# A nanobody against UPF0235 protein EDM80_04685

The target was the bacterial UPF0235 protein EDM80_04685.

Target sequence: MSRLEIKPTRDGLSLRLRVLPKGSHDRVSGPYGGALKVSVRAAPERGKATEAVVKLLAEVLGVPRKDVEVVSGLTSQDKVVVIRGRHGSAADLERVLLAECGEPVGSPWSGTLRCRG

Starting nanobody, numbered sequentially along the chain: EVQLVESGGGLVRAGGSLRLSCAASLRTSSFIINRMGWFRQDPGKEREFVAAIYWLGGSTSYPDSVKGRFTISKDNARNAVYLQMNNLKPEDTAVYYCAVKVVDREDDRAYYYWGQGTQVTVSS

Predicted starting complex, target first:
């Protein structure tokens, strides 16, 4: 059973996020009611937290930042993003995102923070 | 389980080039490759990140010490990565290790595998 609600769109795959601003680290925190919970250090100001979220997702997925677009919730903790392209990869996308939560401390793939729960 | 087979190391003069290859054999059908890359290590030091490529998104990453000189690429059909190393310097001398992060489709856990290493020696 899928733990993340990832839906195809014309432009790519959409993903719901629950964003926690002013965290200790930029990181993926795990599933949250079909959404992906993420934490960012940036303040909740619309531009700063949104930029941090785009940067984090691009880094985790290994896609250019231009391929990550916030399409809903610019001023909300609950956002919708589209990952452009990748239409046939929804299951792989979910696996990659959730595996970031299980990343061992001190992973040689630096830049990925351990998910704490 | 995953087996990594590295090749392409050797001795080259400063300013020269080498191309490393690494192929992954995924013996467990539920694994998907998340990312592959290269690390290097001198005796007595910690392993240093050299290059990575993401399988899903295709983006690459390099530290400043090799950026502009090294290029990682992949071949999805062969589950292989290549490291083109240009303008080599004596400080690039090291054992180079291929590494892969896989994710198990069945439980969303990540697993990490390392190759045996291949020596690169750059003479002045």
């Amino acid at each position: 059973m899928s733990r993340l609600e990832i839906k195809p769109t014309r432009d790519g795959l959409s993903l719901r996020l629950r964003v926690l601003p002013k965290g200790s680290h930029d990181r993926v925190s795990g599933p949250y009611g079909g959404a992906l919970k993420v934490s960012v250090r940036a303040a909740p100001e619309r531009g700063k937290a949104t930029e941090a979220v785009v940067k984090l997702l691009a880094e985790v997925l290994g896609v250019p930042r231009k391929d990550v677009e916030v399409v809903s919730g610019l001023t909300s903790q609950d956002k919708v993003v589209v990952i452009r392209g990748r239409h046939g990869s929804a299951a792989d996308l979910e696996r990659v995102l959730l595996a970031e939560c299980g990343e061992p401390v001190g992973s040689p793939w630096s830049g990925t923070l351990r998910c704490r729960g | 389980e995953v087996q990594l087979v590295e090749s392409g190391g050797g001795l080259v003069r400063a300013g020269g080039s080498l191309r490393l290859s690494c192929a992954a054999s995924l013996r467990t059908s539920s694994f998907i490759i998340n990312r592959m890359g290269w690390f290097r290590q001198d005796p007595g030091k910690e392993r240093e990140f050299v290059a990575a490529i993401y399988w899903l998104g295709g983006s690459t990453s390099y530290p400043d010490s090799v950026k502009g000189r090294f290029t990682i690429s992949k071949d999805n059909a062969r589950n292989a990565v290549y490291l083109q190393m240009n303008n080599l310097k004596p400080e690039d001398t090291a054992v180079y290790y291929c590494a892969v992060k896989v994710v198990d489709r069945e439980d969303d856990r990540a697993y990490y595998y390392w190759g045996q290493g291949t020596q690169v020696t750059v003479s002045s």

All structures and binding effects described here were predicted by computation, not measured.

## The CDR loops and their target contacts

The first step paired Val103Thr with Asp108Phe in the binder's CDR3, and predicted binding was reduced. Val103 had packed against the target's helical Arg95 and Ala99, while Asp108 had formed salt bridges with target Arg3 and Arg95. The variant could not be placed reliably. Added polarity at a packing site or loss of the charge could have been responsible.

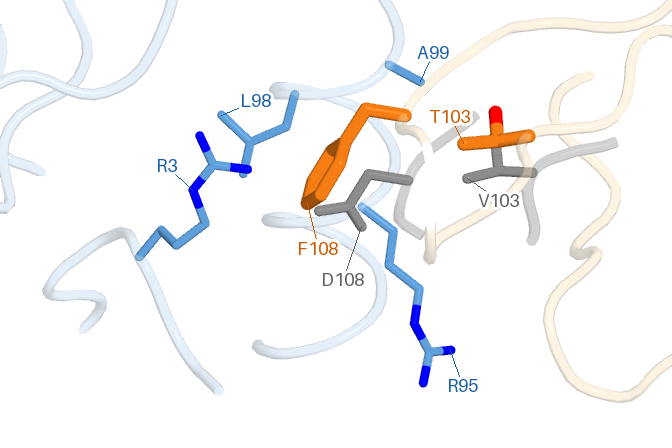
Asp108Phe and Val103Thr near target Arg3, Arg95, Leu98 and Ala99, with old side chains in gray, new ones in orange and target residues in blue. These views use one predicted model apiece and draw its polar contacts as dashes; the text follows the consensus of the predictions, so the two can differ.

Ser59Arg in CDR2 and Tyr112Phe in CDR3 together came out behind in the prediction. Binder Ser59 had hydrogen-bonded to the backbone of target Gly62 and Val63, and binder Tyr112 to target Glu103. Both mutations removed a hydroxyl, but with the pose uncertain, neither could be singled out.

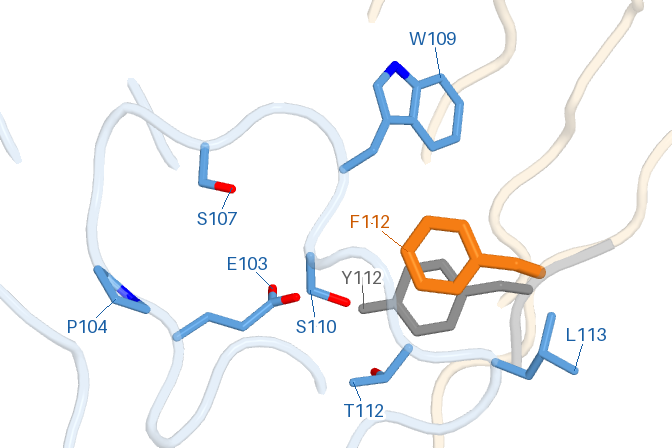
Tyr112Phe with target Glu103, Pro104, Ser107 and Trp109.

Arg105Gln with Tyr112Ser, both in CDR3, was strongly disfavored by the calculation. Binder Arg105 had bonded to target Arg95 through its backbone, which glutamine could also supply, whereas serine lacked the ring that Tyr112 had laid against target Trp109. No dependable pose emerged to separate these effects.

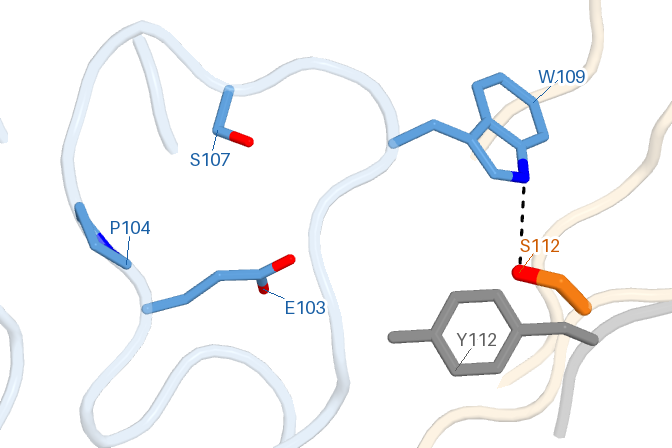
Tyr112Ser with target Glu103, Pro104, Ser107 and Trp109.

The CDR2 pair Tyr54Phe and Gly58Tyr was expected to give a weaker binder. The binder's Tyr54 had hydrogen-bonded to the backbone of target Glu59, and its Gly58 had paired backbone to backbone with target Gly62. The new arrangement was unresolved; a missing hydroxyl or bulk beside the paired backbones might have hurt.

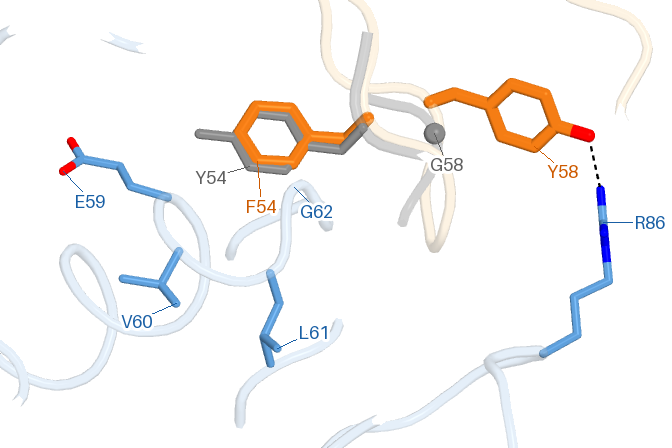
Tyr54Phe and Gly58Tyr beside target Glu59, Leu61 and Gly62.

Arg35Lys in CDR1 left predicted binding essentially unchanged and was not adopted. Lysine still packed on target Trp109 but lost the arginine's salt bridge to target Glu100 and hydrogen bond to target Thr112. Those polar contacts apparently added little, as often happens where water competes for them.

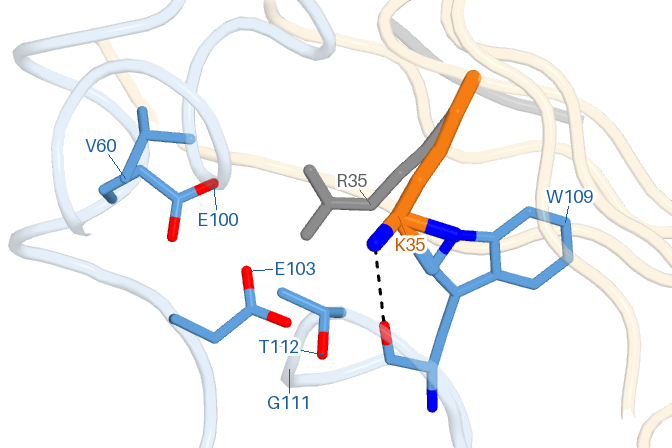
Arg35Lys with target Glu100, Trp109 and Thr112.

## CDR2 residue 57 and the target's helix

Gly57Ala alone was computed to be highly unfavorable. The binder glycine had made backbone hydrogen bonds with target Leu61 and Arg86, and the alanine variant found no convincing pose. That a single methyl group mattered so much suggested either very little room or a backbone conformation suited only to glycine.

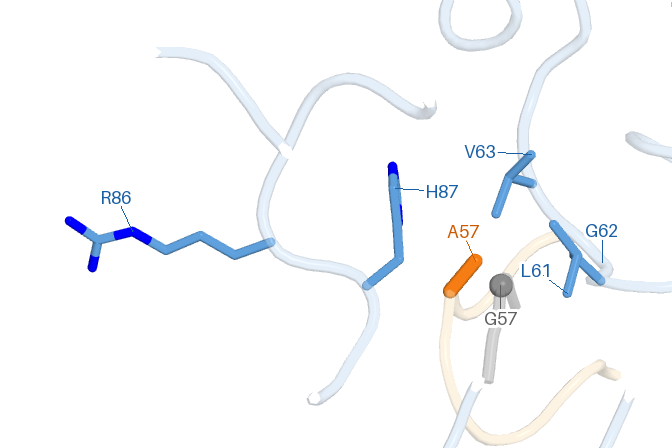
Gly57Ala beside target Leu61, Gly62 and Arg86.

Combining Gly57Ser with Tyr112Gly also reduced predicted binding sharply, leaving the complex ill defined. Serine put a side chain where the binder's backbone had met target Leu61 and Arg86, and glycine removed the tyrosine's contacts with target Glu103 and Trp109. The alanine result suggested that the first mutation could have sufficed.

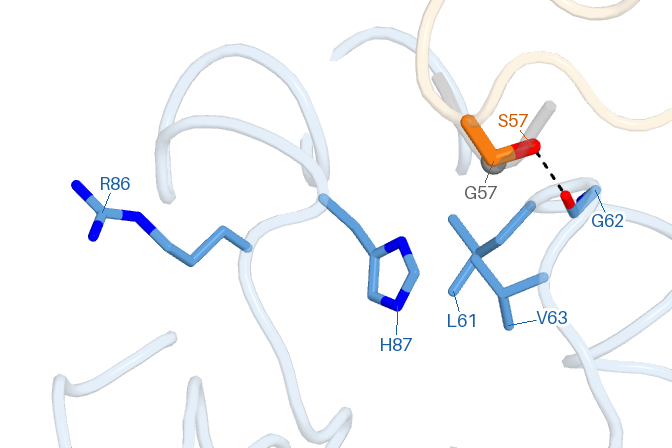
Gly57Ser beside target Leu61, Gly62 and Arg86.

Val103Ile improved predicted binding and became the working design. The binder's isoleucine retained the packing on target Arg95 and Ala99 and also reached Val96, although binder Ile32 lost contact with target Asp92. The extra carbon probably covered the nonpolar face of this helix more fully while preserving valine's branched shape.

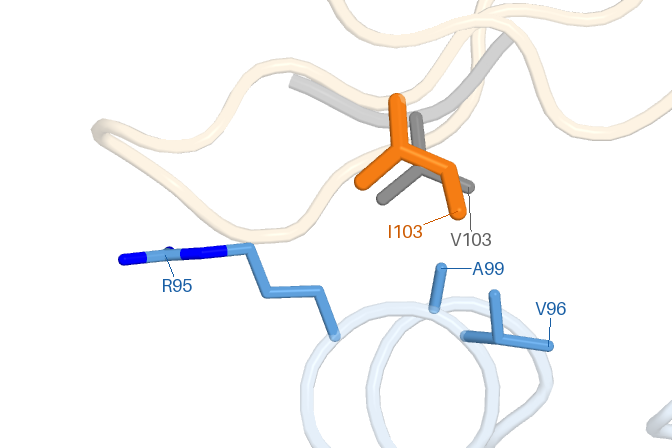
Val103Ile against target Arg95, Val96 and Ala99.

Gly57Glu with Ile103Lys fell far behind that design in the prediction, and its pose was unreliable. Binder Gly57, whose backbone had bonded to target Arg86, again acquired a side chain. Lysine meanwhile brought a positive charge to the nonpolar helical patch beside target Arg95, so both mutations were plausible liabilities.

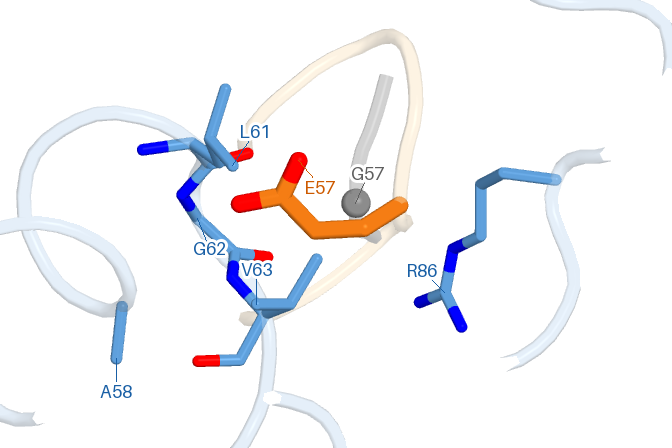
Gly57Glu, laid onto the earlier design's pose, with target Leu61, Gly62 and Arg86.

## CDR3 and the target's C-terminal region

The calculation disfavored Tyr112Trp. In the working design, binder Tyr112 had packed only on target Leu113; tryptophan added packing on target Trp109 and Arg114 and a backbone hydrogen bond with the latter. The contacts did not explain the loss, and a broader footprint was evidently no guarantee of better predicted binding.

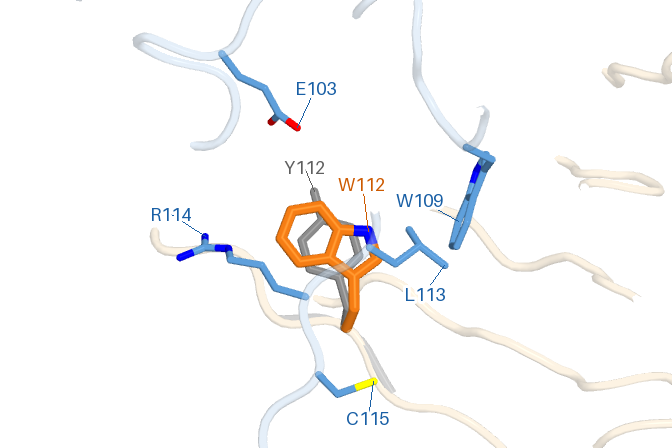
Tyr112Trp with target Trp109, Leu113 and Arg114.

Asp108Ser made no appreciable difference to predicted binding and was set aside. The binder's aspartate had formed a salt bridge with target Arg3, whereas serine only grazed target Arg95, Leu98 and Ala99. The charge therefore seemed dispensable.

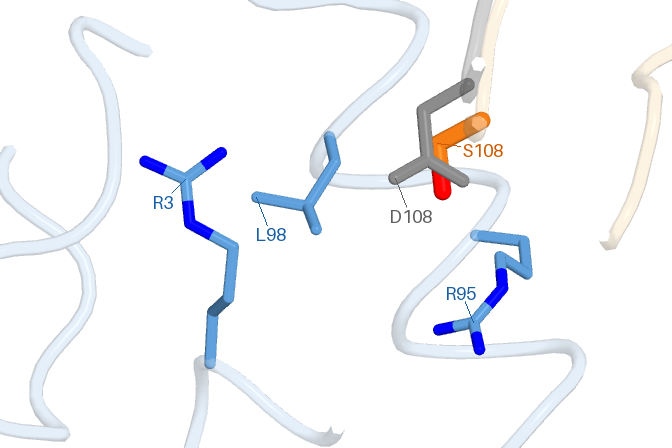
Asp108Ser near target Arg3, Arg95 and Leu98.

Lys101Arg with Tyr112Asp was expected to make a stronger binder, and both were carried forward. Binder Arg101 kept the lysine's packing on target Trp109 but exchanged salt bridges to target Glu100 and Glu103 for a hydrogen bond to the backbone of target Ser110. Binder Asp112 left target Leu113 and hydrogen-bonded to Trp109, while binder Tyr54 lost its bond to target Glu59. Polar contacts around the tryptophan's loop may have helped, though neither mutation was tested alone.

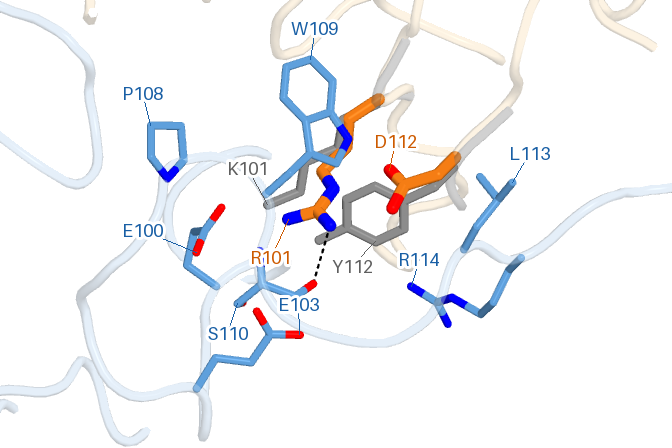
Tyr112Asp and Lys101Arg with target Glu100, Glu103, Trp109, Ser110 and Leu113.

Asp108Ser returned alongside Ala110Pro, and the pair came out ahead in the prediction, joining the working design. Binder residue 108 gave up a salt bridge, now with target Arg95, for glancing contact with the helix. Proline packed on target Ala99, whereas the alanine's backbone had bonded to target Arg114. Serine's earlier neutrality pointed toward the proline, which might also have stiffened CDR3, but that test had used a different background.

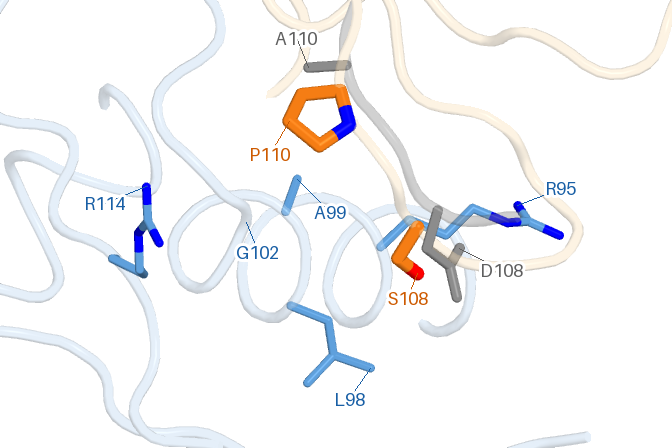
Asp108Ser and Ala110Pro with target Arg95, Leu98, Ala99 and Arg114.

Predicted binding dropped steeply with Ile103Leu and Ser108Thr. The binder's leucine met the same target residues as isoleucine (Arg95, Val96 and Ala99), and threonine only brushed the helix, but binder Pro110 lost its packing on target Ala99. Altered branching may have unsettled CDR3, although such modest contact changes hardly accounted for the size of the effect.

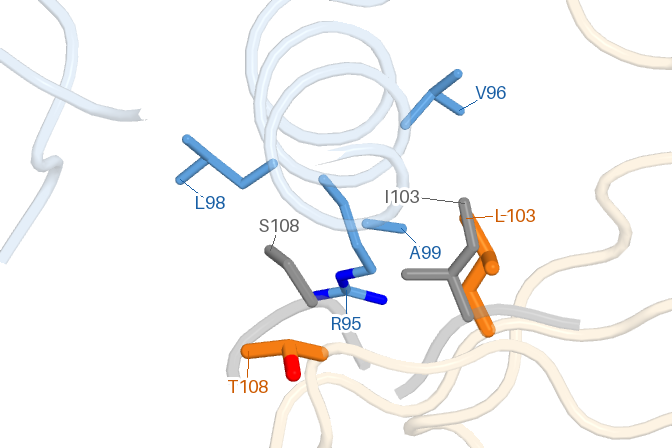
Ile103Leu and Ser108Thr along target Arg95, Val96, Leu98 and Ala99.

## CDR2 and the surface around target Leu61

Tyr54Leu with Gly57Val was computed to be very unfavorable. Binder Tyr54 had rested on target Gly62, and binder Gly57 had bonded through its backbone to target Leu61 and Arg86. No trustworthy pose was obtained. Branched valine was a likely culprit where even alanine had been costly, though the lost ring may have contributed.

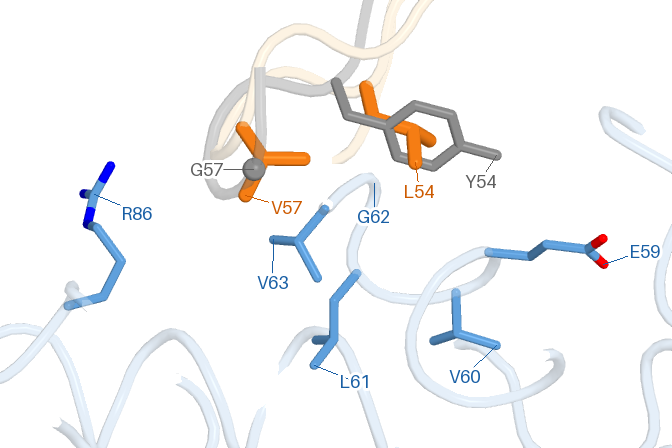
Gly57Val and Tyr54Leu with target Leu61, Gly62 and Arg86.

Gly57Trp with Gly58His was expected to be a much weaker binder. The binder's tryptophan packed on target Leu61, Val63, Arg86 and Leu93, but the backbone hydrogen bonds of both glycines vanished, and histidine found no lasting partner. Binder Ile32 also left the helix, and binder Leu56 moved from target Leu93 to Asp92. Neither the added packing nor a new salt bridge from binder Arg101 to target Glu100 appeared to replace the backbone pairing.

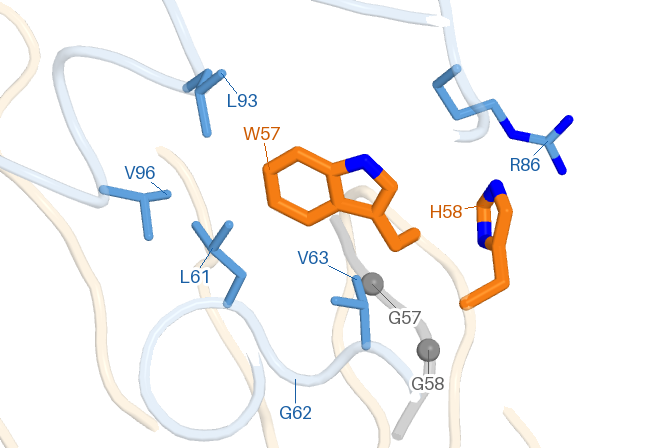
Gly57Trp and Gly58His with target Leu61, Gly62, Val63, Arg86 and Leu93.

Leu56Tyr with Ser59Arg was favored by the calculation and entered the working design. Binder Leu56 had packed only on target Leu93; tyrosine also reached target Leu61, Val63, His87, Gly88, Asp92 and Val96. Binder Arg59 lost the serine's side-chain hydrogen bond but kept the backbone pairing with target Gly62, and binder Asp112 gained packing on target Ser107. An aromatic ring filling the space between the target's helices and loops was the likeliest explanation, although it was not isolated.

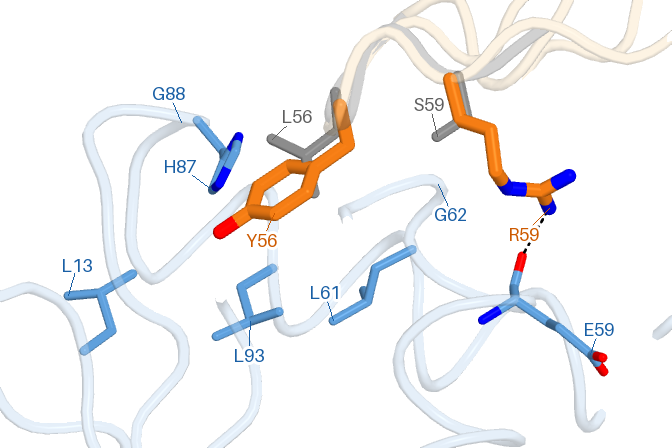
Leu56Tyr and Ser59Arg with target Leu61, Gly62, His87, Gly88 and Leu93.

Asn34Leu in CDR1, combined with the reversion Tyr56Leu, greatly reduced predicted binding. Binder Leu34 packed on target Val96, which asparagine had only skimmed, but binder Leu56 kept just target Leu61 and His87. The pose shifted: the binder made new contacts with target Pro108 and Asp92, while its Arg101, Ser108 and Pro110 lost their hold on target Ser107, Leu98 and Ala99, respectively. This was consistent with an anchoring role for the tyrosine, though Leu34 could also have driven the shift.

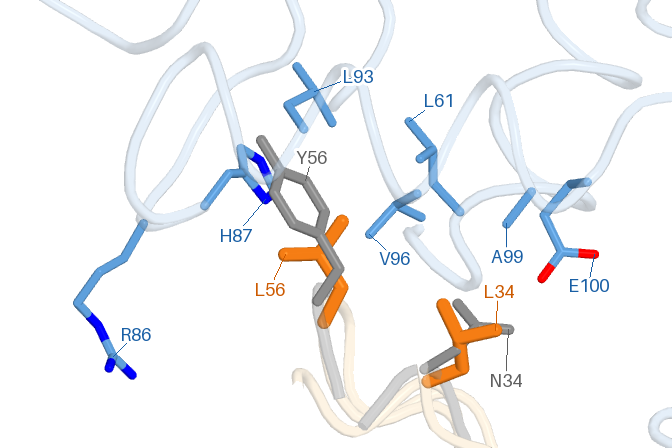
Tyr56Leu and Asn34Leu with target Leu61, His87, Leu93 and Val96.

## The interface as a whole

The best design carried Leu56Tyr, Ser59Arg, Lys101Arg, Val103Ile, Asp108Ser, Ala110Pro and Tyr112Asp. It came out far ahead of the starting nanobody in the prediction, with a confidently modelled interface.

Its sequence was: EVQLVESGGGLVRAGGSLRLSCAASLRTSSFIINRMGWFRQDPGKEREFVAAIYWYGGRTSYPDSVKGRFTISKDNARNAVYLQMNNLKPEDTAVYYCAVRVIDREDSRPYDYWGQGTQVTVSS

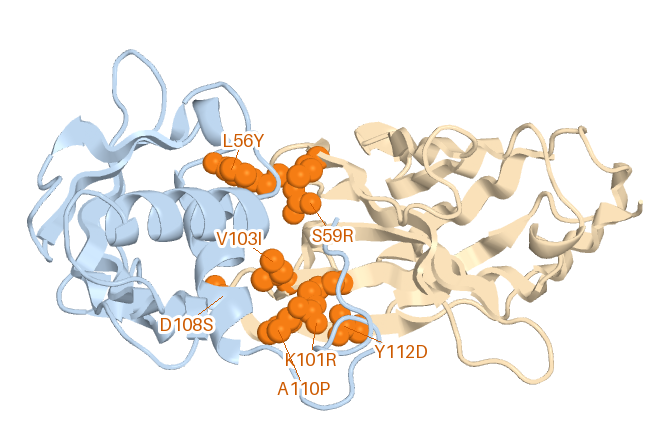
The whole final complex, with the target in pale blue, the binder in pale orange and side chains differing from the start as orange spheres.

In CDR2, the predictions favored close backbone pairing between binder residues 57 to 59 and target Leu61 and Gly62. Glycine at 57 was the clearest requirement, since every variant replacing it was strongly disfavored. Gly58 and Tyr54 also seemed best retained, though they were changed only in pairs. Bulk was favored next door, as tyrosine at 56 reaching toward target His87 and Leu93, accompanied by arginine at 59.

Along the target helix bearing Arg95, Val96 and Ala99, the predictions favored shaped nonpolar packing: isoleucine at binder position 103, and proline at 110 with a small serine at 108. Paired mutations placing threonine, lysine or even leucine at 103 were disfavored.

Around target Trp109, the favored design packed binder Arg35, Phe39, Ala52, Ala99 and Arg101 against the ring, with Arg101 and Asp112 ultimately hydrogen-bonding to target Ser107. Salt bridges from binder positions 35, 101 and 108 appeared expendable. The predictions argued against enlarging residue 112 to tryptophan and, above all, against any side chain at 57, however much new surface it covered.